# An antibody Fv against a type III secretion chaperone

The starting antibody covered a broad, mixed surface on a type III secretion system chaperone from Thalassomonas. Its heavy chain lay across strands and loops rich in polar and charged side chains, while its light chain reached leucines, a tryptophan and several acidic residues on and beside the helices.

Target sequence: MMLTSSLNDLLATLCQRQGWQPITADERGYFKLRLDNIALTLFTQGDLLLMDSPVLELSKDVQQRWYQQNKVLQLMSVNPDLAQFSTYYCEQQEQLCLYNTLPSELLDIRDFEASLASFVDGIEWINNQLLN

Starting Fv: VH: QVQLQETGGGLVQPGGSMKISCVTSGFTYGNYDRSWVRQSPGKGLEWVAEIAYGVIEATTYYAPSVKGRFTVSRDDSQNMVYLQMNNLRAEDTGIYYCAQLHQSGWETDYWGQGTTVTVSS VL: DIVLTQTPLTLPVSPGQRATISCRASQSLSLLSRDRLNWYQQKPGQPPKLLVHAASNLASGVPARFSGSGSGTDFTLTIHPVEPEDFATYYCQQTGSDPLTFGGGTKLEIK

Structure prediction before any mutation:
Amino acid sequence: MMLTSSLNDLLATLCQRQGWQPITADERGYFKLRLDNIALTLFTQGDLLLMDSPVLELSKDVQQRWYQQNKVLQLMSVNPDLAQFSTYYCEQQEQLCLYNTLPSELLDIRDFEASLASFVDGIEWINNQLLN
Amino acid sequence: QVQLQETGGGLVQPGGSMKISCVTSGFTYGNYDRSWVRQSPGKGLEWVAEIAYGVIEATTYYAPSVKGRFTVSRDDSQNMVYLQMNNLRAEDTGIYYCAQLHQSGWETDYWGQGTTVTVSS
Amino acid sequence: DIVLTQTPLTLPVSPGQRATISCRASQSLSLLSRDRLNWYQQKPGQPPKLLVHAASNLASGVPARFSGSGSGTDFTLTIHPVEPEDFATYYCQQTGSDPLTFGGGTKLEIK
Repeated sequence: MMLTSSLNDLLATLCQRQGWQPITADERGYFKLRLDNIALTLFTQGDLLLMDSPVLELSKDVQQRWYQQNKVLQLMSVNPDLAQFSTYYCEQQEQLCLYNTLPSELLDIRDFEASLASFVDGIEWINNQLLN
Repeated sequence: QVQLQETGGGLVQPGGSMKISCVTSGFTYGNYDRSWVRQSPGKGLEWVAEIAYGVIEATTYYAPSVKGRFTVSRDDSQNMVYLQMNNLRAEDTGIYYCAQLHQSGWETDYWGQGTTVTVSS
Repeated sequence: DIVLTQTPLTLPVSPGQRATISCRASQSLSLLSRDRLNWYQQKPGQPPKLLVHAASNLASGVPARFSGSGSGTDFTLTIHPVEPEDFATYYCQQTGSDPLTFGGGTKLEIK
């Protein structure tokens, strides 16, 4: 079974439980959803399921951009609940993004929902800290 | 302080077109997704459209009532978001608000004062 | 679309009293251990102002006399004691499913 089909099945189950319209992949295999206006992109690469979300629009000023990146890294280092997540810089979108990777072979719907909840909670915590 | 300001409203005939704009200032950190929400006596508050930064590209979203007729876009160099409204109907009449709707983890949301669009013969 | 039904449509109260406003969702708003419902206040000539998010969390600057409660499909905004500046229209809004939808509103009026 293709990994895209596995993620499609997990999202179909989630949508059915919630009474939502189905979420389907776009032409590039990306599934997009929003929870509390947090934009999430889910997709597969090889045997991995990825969850991805922007966290911070970065300044065009180089010194301020380094400060912003360091701030997010410091926040992640002090919260052990974020240890499984990584950040990366998307230069084209001038954004710092958070992502998580999961081995798709081990996911059932409960593990998927728990991972999604953990990821959303992580973004929420980072957003809260950035406002303070 | 964060400020959002709408411009471009006015009177337009049914079947006509109108473009409204939103300028943003004062954000220091965070994602700058922008929504359009309209308000009318007959329909109350109705979410209309949104443009969001996605991981790979900006993503646009539309309410079923406007999909195919309205287009949201942004110009990041001017901190502008636009709503192009085509084939306007009487039921599109209302006050159009530009908003940064609440994202989880933010302390509050941000709304402009609104601009009135009137679709009348 | 998720329909939000607010009751009552109009709520006359005197300052100092308790006001209770209900919002019922056509589907559960519980997802990932959160109830995805917001409350807004709107005064004439002004945009809506966020009061409560995730059913029970007060937004920044909102006085403690406001509180939100409920889960699943049934939610309540409580104002106690009602102050003169609280006379306004109140809306619930769901953020669990696109399109985002609002309740029809409850007008809090001076008795």

Residues are numbered sequentially along each chain, without an antibody numbering scheme. All structures and binding effects here were computed, and would need experiments to confirm them. Each candidate was made from and compared with the best design so far, called the reference.

## 1. Heavy L101Y

Heavy L101, in CDR-H3, only grazed target N37. The modeled complex suggested that L101Y left binding about the same. The tyrosine packed against N37, but nearby heavy S104 lost its hold on target I38 and its hydrogen bonds to E124 and N127. Gain and loss may have cancelled.

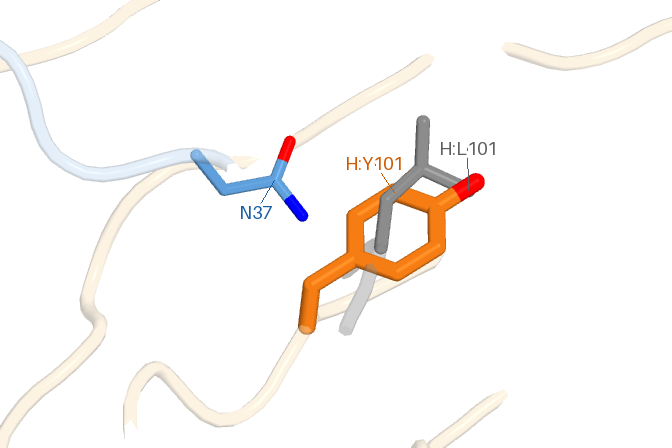
Heavy L101Y beside target N37, with the old side chain gray, the new one orange and the target blue. Dashes in these pictures mark polar contacts in a single prediction; the description keeps to bonds found in a majority of the models.

## 2. Light G96V

Light G96, in CDR-L3, hydrogen-bonded through its backbone to target W20. G96V was expected to weaken binding. The variant could not be placed reliably on the target. Glycine permits tight approaches and backbone angles that branched valine resists, and the loop may have needed that freedom.

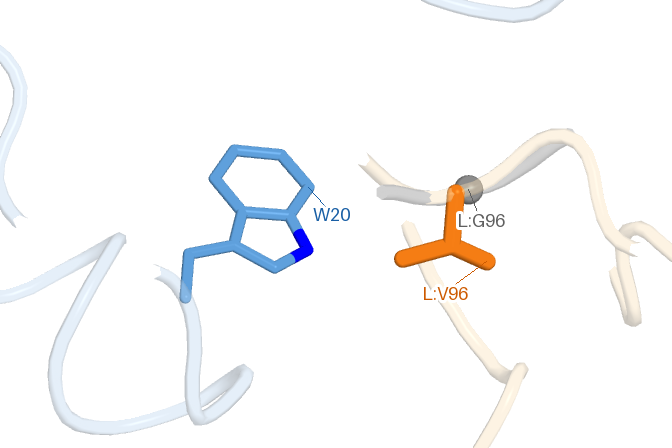
Light G96V beside target W20.

## 3. Heavy L101S

This swap put a small polar residue where heavy L101 brushed target N37. The predicted call on L101S was no difference. The serine's backbone hydrogen-bonded to N37, while heavy Y32 and R74 lost contact with target E57. With tyrosine and serine both tolerated, side-chain size seemed to matter little here.

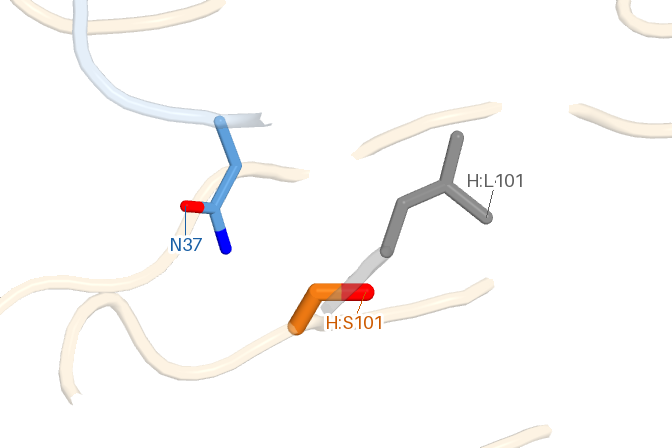
Heavy L101S beside target N37.

## 4. Light D98W

Light D98, in CDR-L3, formed a salt bridge with target R34. Modeling flagged D98W as probably looser than the reference. No dependable binding geometry emerged. Tryptophan removed the arginine's countercharge and added considerable bulk, and either could have been responsible.

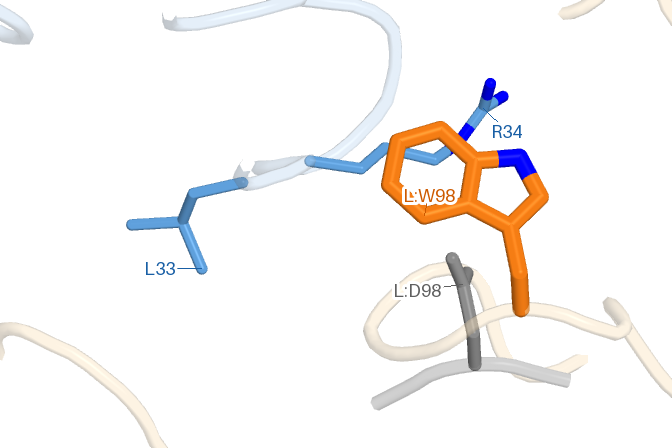
Light D98W with target L33 and R34.

## 5. Light L32I

Light L32, in CDR-L1, rested against target E113, L116 and A117. When L32I was introduced, predicted binding declined. The position of the Fv became uncertain. Isoleucine is as hydrophobic as leucine but branches closer to the backbone, so shape probably mattered at this helical patch.

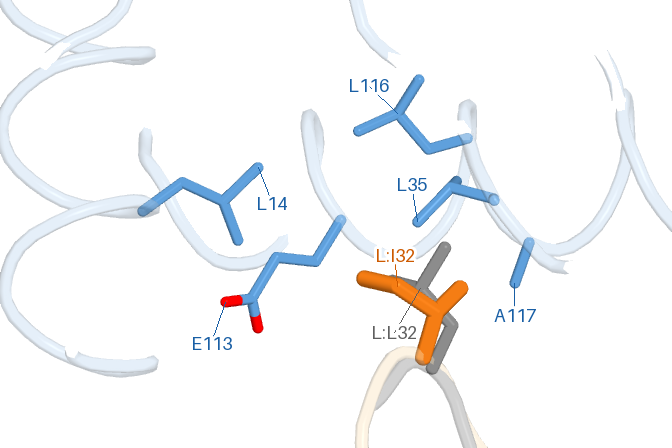
Light L32I with target L14, L35, E113, L116 and A117.

## 6. Heavy Q103H

Heavy Q103, in CDR-H3, packed against target N37 and hydrogen-bonded to its backbone. The modeled complex suggested that Q103H did not appreciably change binding. Histidine kept both interactions and reached target I38, which heavy S104 stopped touching. The loop appeared to have merely redistributed its contacts.

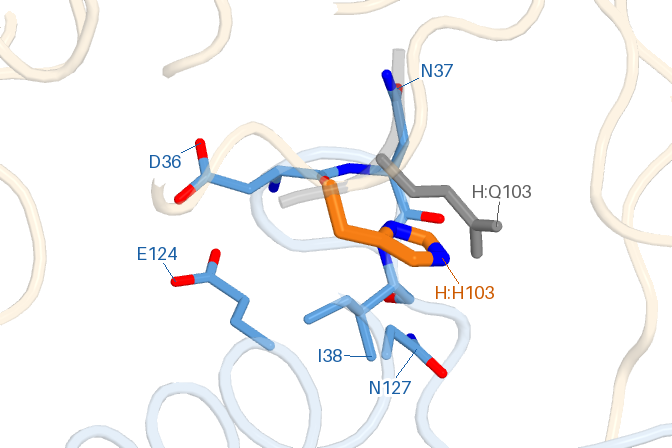
Heavy Q103H with target D36, N37, I38, E124 and N127.

## 7. Light R36L

Light R36, in CDR-L1, lay against target D36 and formed a salt bridge with it. R36L was expected to improve binding, and this candidate became the reference. Leucine kept the packing without the charge pair. Salt bridges from light R34 to target D36 and from heavy R74 to target E57 also disappeared, so the contacts did not explain the gain. Possibly a compact side chain cost less to desolvate and immobilize than arginine.

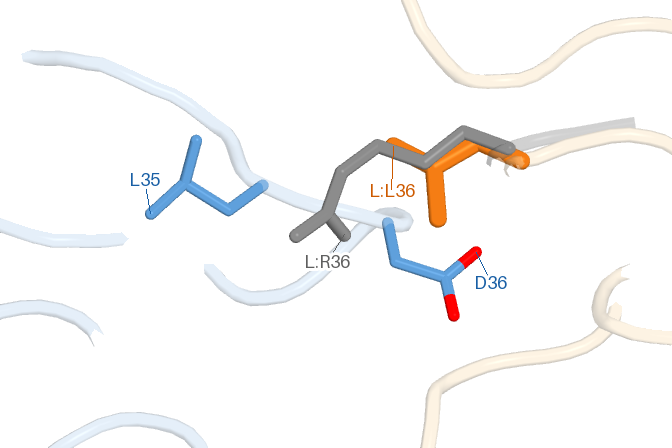
Light R36L with target L35 and D36.

## 8. Heavy Y32L

Heavy Y32, in CDR-H1, leaned on target E57. Against the new reference, the computed verdict on Y32L was a tie. Leucine made the same contact, suggesting that neither the aromatic ring nor its hydroxyl was essential there.

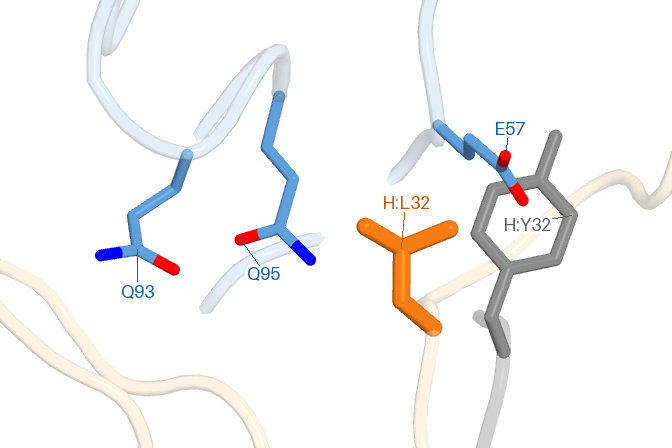
Heavy Y32L with target E57, Q93 and Q95.

## 9. Light L31Q

Light L31, in CDR-L1, nestled among target Q18, W20 and L35. L31Q was flagged in the model as probably indistinguishable from the reference. Glutamine packed against W20 and hydrogen-bonded to it, while light L32 picked up target L35. These additions may have offset the lost leucine packing and a lost hydrogen bond from light Q27 to the target Q18 backbone.

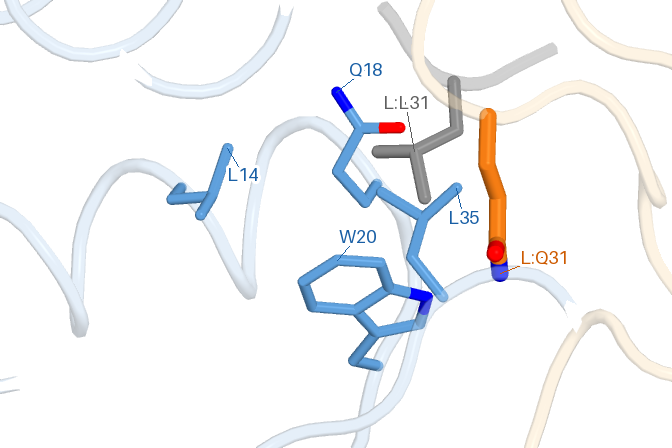
Light L31Q with target L14, Q18, W20 and L35.

## 10. Heavy E107Y

Heavy E107, in CDR-H3, touched N132, the target's last residue. With E107Y in place, predicted binding fell sharply. The model found no convincing arrangement for the complex. One peripheral contact hardly accounted for so large a loss; the ring, or the missing charge, may have disturbed the loop itself.

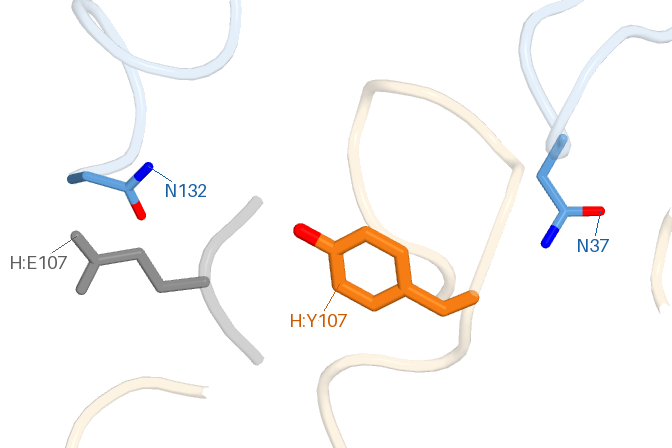
Heavy E107Y, laid onto the earlier design's pose, with target N37 and N132.

## 11. Heavy V55N

Heavy V55, in CDR-H2, sat against target T41, D52 and S53. The modeled complex suggested that V55N left binding roughly unchanged. Asparagine hydrogen-bonded to target T41 and the D52 backbone, but heavy E57 came close to the like-charged target D26. The new bonds may only have repaid the cost of stripping water from the amide.

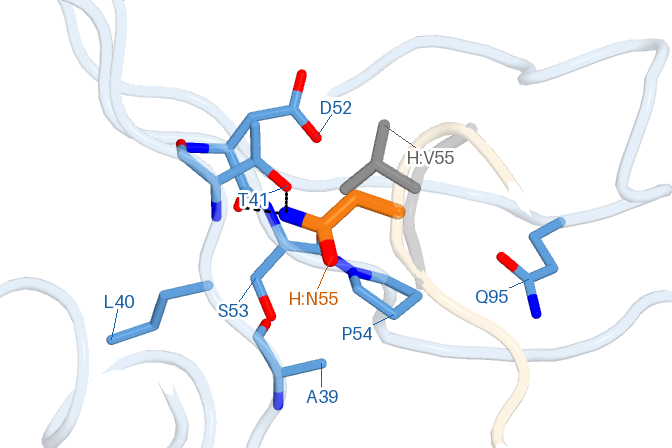
Heavy V55N with target A39, L40, T41, D52, S53, P54 and Q95.

## 12. Heavy V55P

Proline next replaced the same heavy-chain valine, which faced target T41, D52 and S53. V55P was expected to strengthen binding, and it joined light R36L in the reference. The proline packed against target Y30 and T41, while heavy Y53 gained a hydrogen bond to target D52 and packing against P54. Unlike valine or asparagine, proline constrains the backbone with a ring, which plausibly held CDR-H2 in a shape that seated the tyrosine better.

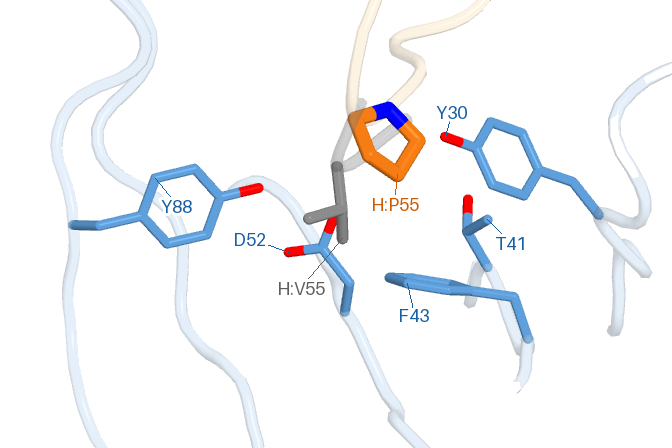
Heavy V55P, with the old binder laid onto the new pose, and target Y30, T41, F43, D52 and Y88.

## 13. Heavy Y29T

In the current reference, heavy Y29 of CDR-H1 lay against target L130 and L131. The prediction for Y29T was no real difference. Threonine scarcely reached L131, so the tyrosine's packing near the target's C-terminus apparently contributed little.

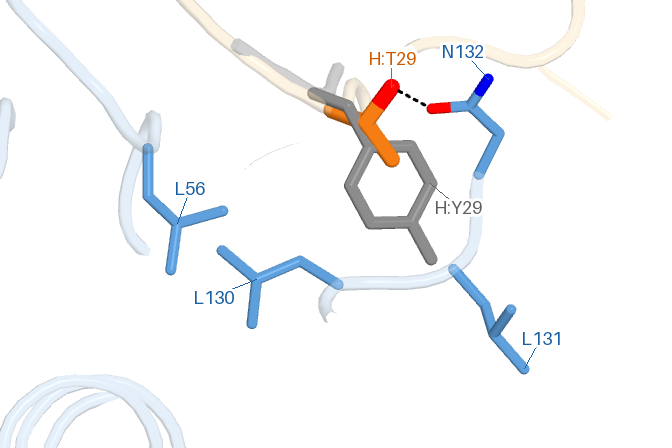
Heavy Y29T with target L56, L130, L131 and N132.

## 14. Heavy N31F

Heavy N31, in CDR-H1, contacted target P54. Modeling marked N31F as probably looser than the reference. Phenylalanine kept P54 and added target L56, but heavy Y53 lost its hydrogen bonds to target D52 and Y88, and heavy G54 its backbone bond to target Q93. The ring probably bought its extra packing by displacing CDR-H2.

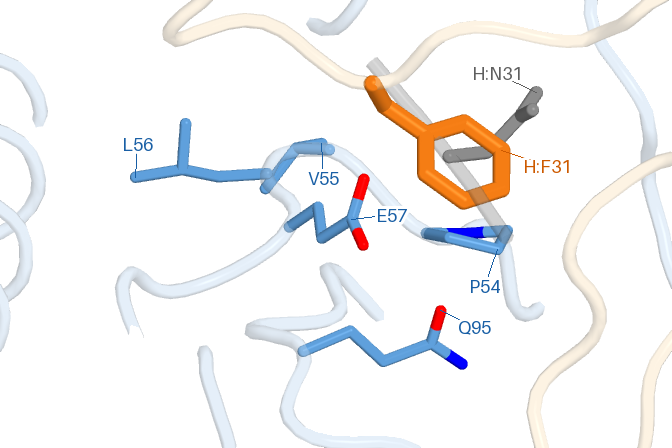
Heavy N31F with target P54, V55, L56, E57 and Q95.

## 15. Heavy Q103N

By this stage heavy Q103 packed against target N37 and I38, without its earlier hydrogen bond. When Q103N was introduced, predicted binding improved, and the swap was kept. Asparagine only skimmed target N37 and A39. Elsewhere, heavy H102 gained packing against target N37, heavy Y53 against target D52, and light H53 hydrogen-bonded to target D36, which lost its bonds to heavy S104. Shorter than glutamine or histidine, asparagine may have let its neighbors settle more favorably.

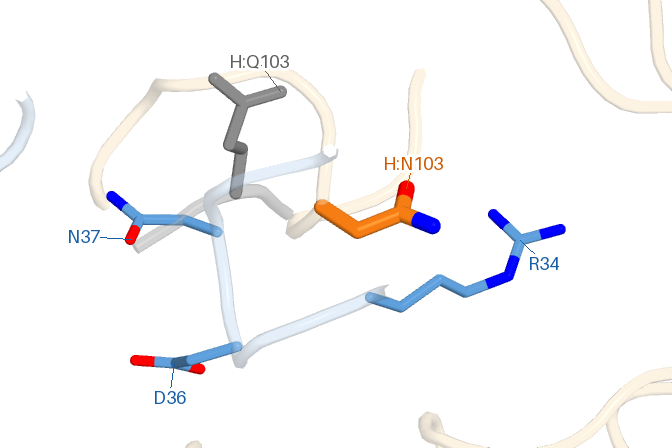
Heavy Q103N, with the old binder laid onto the new pose, and target R34, D36 and N37.

## The resulting design

The best design carried light R36L and heavy V55P/Q103N. It was predicted to bind far better than the starting Fv, with a confidently modeled interface.

Final Fv: VH: QVQLQETGGGLVQPGGSMKISCVTSGFTYGNYDRSWVRQSPGKGLEWVAEIAYGPIEATTYYAPSVKGRFTVSRDDSQNMVYLQMNNLRAEDTGIYYCAQLHNSGWETDYWGQGTTVTVSS VL: DIVLTQTPLTLPVSPGQRATISCRASQSLSLLSRDLLNWYQQKPGQPPKLLVHAASNLASGVPARFSGSGSGTDFTLTIHPVEPEDFATYYCQQTGSDPLTFGGGTKLEIK

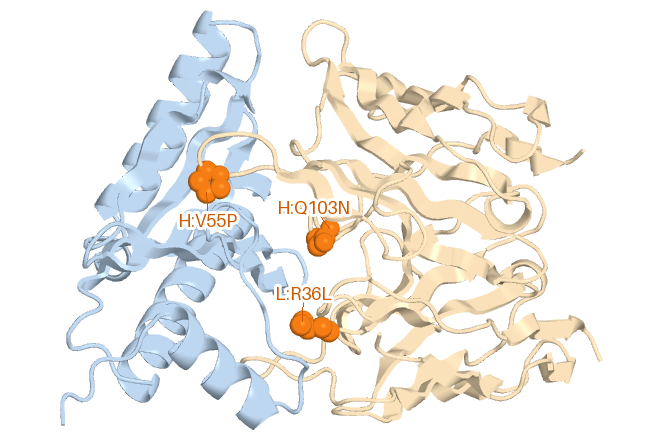
The final complex, with the target pale blue, the binder pale orange and the side chains that differ from the start as orange spheres.

## What the target wanted from a binder

On the strand face, the predictions favored proline at heavy 55, against target Y30, T41 and F43. Beside it, heavy Y53, never itself swapped, packed into the patch around target P54, C90 and C97 and hydrogen-bonded to target D52 and Y88.

On the helical side, they favored leucine over isoleucine at light 32, against target L35 and L116, and leucine over arginine at light 36, even opposite target D36. Light 31 accepted leucine or glutamine beside target W20. Charge pairs remained between light D98 and target R34, heavy E50 and target K32 and R34, and light R34 and target E124, although only the first was probed directly.

Near target N37, the predictions favored a short amide at heavy 103, while heavy 29, 32 and 101 tolerated the alternatives tried. They argued against valine for light G96 and against large aromatics at light 98, heavy 31 and above all heavy 107. Overall, they favored compact side chains that appeared to let neighboring residues fit, more than added bulk or hydrogen bonds at the swapped position.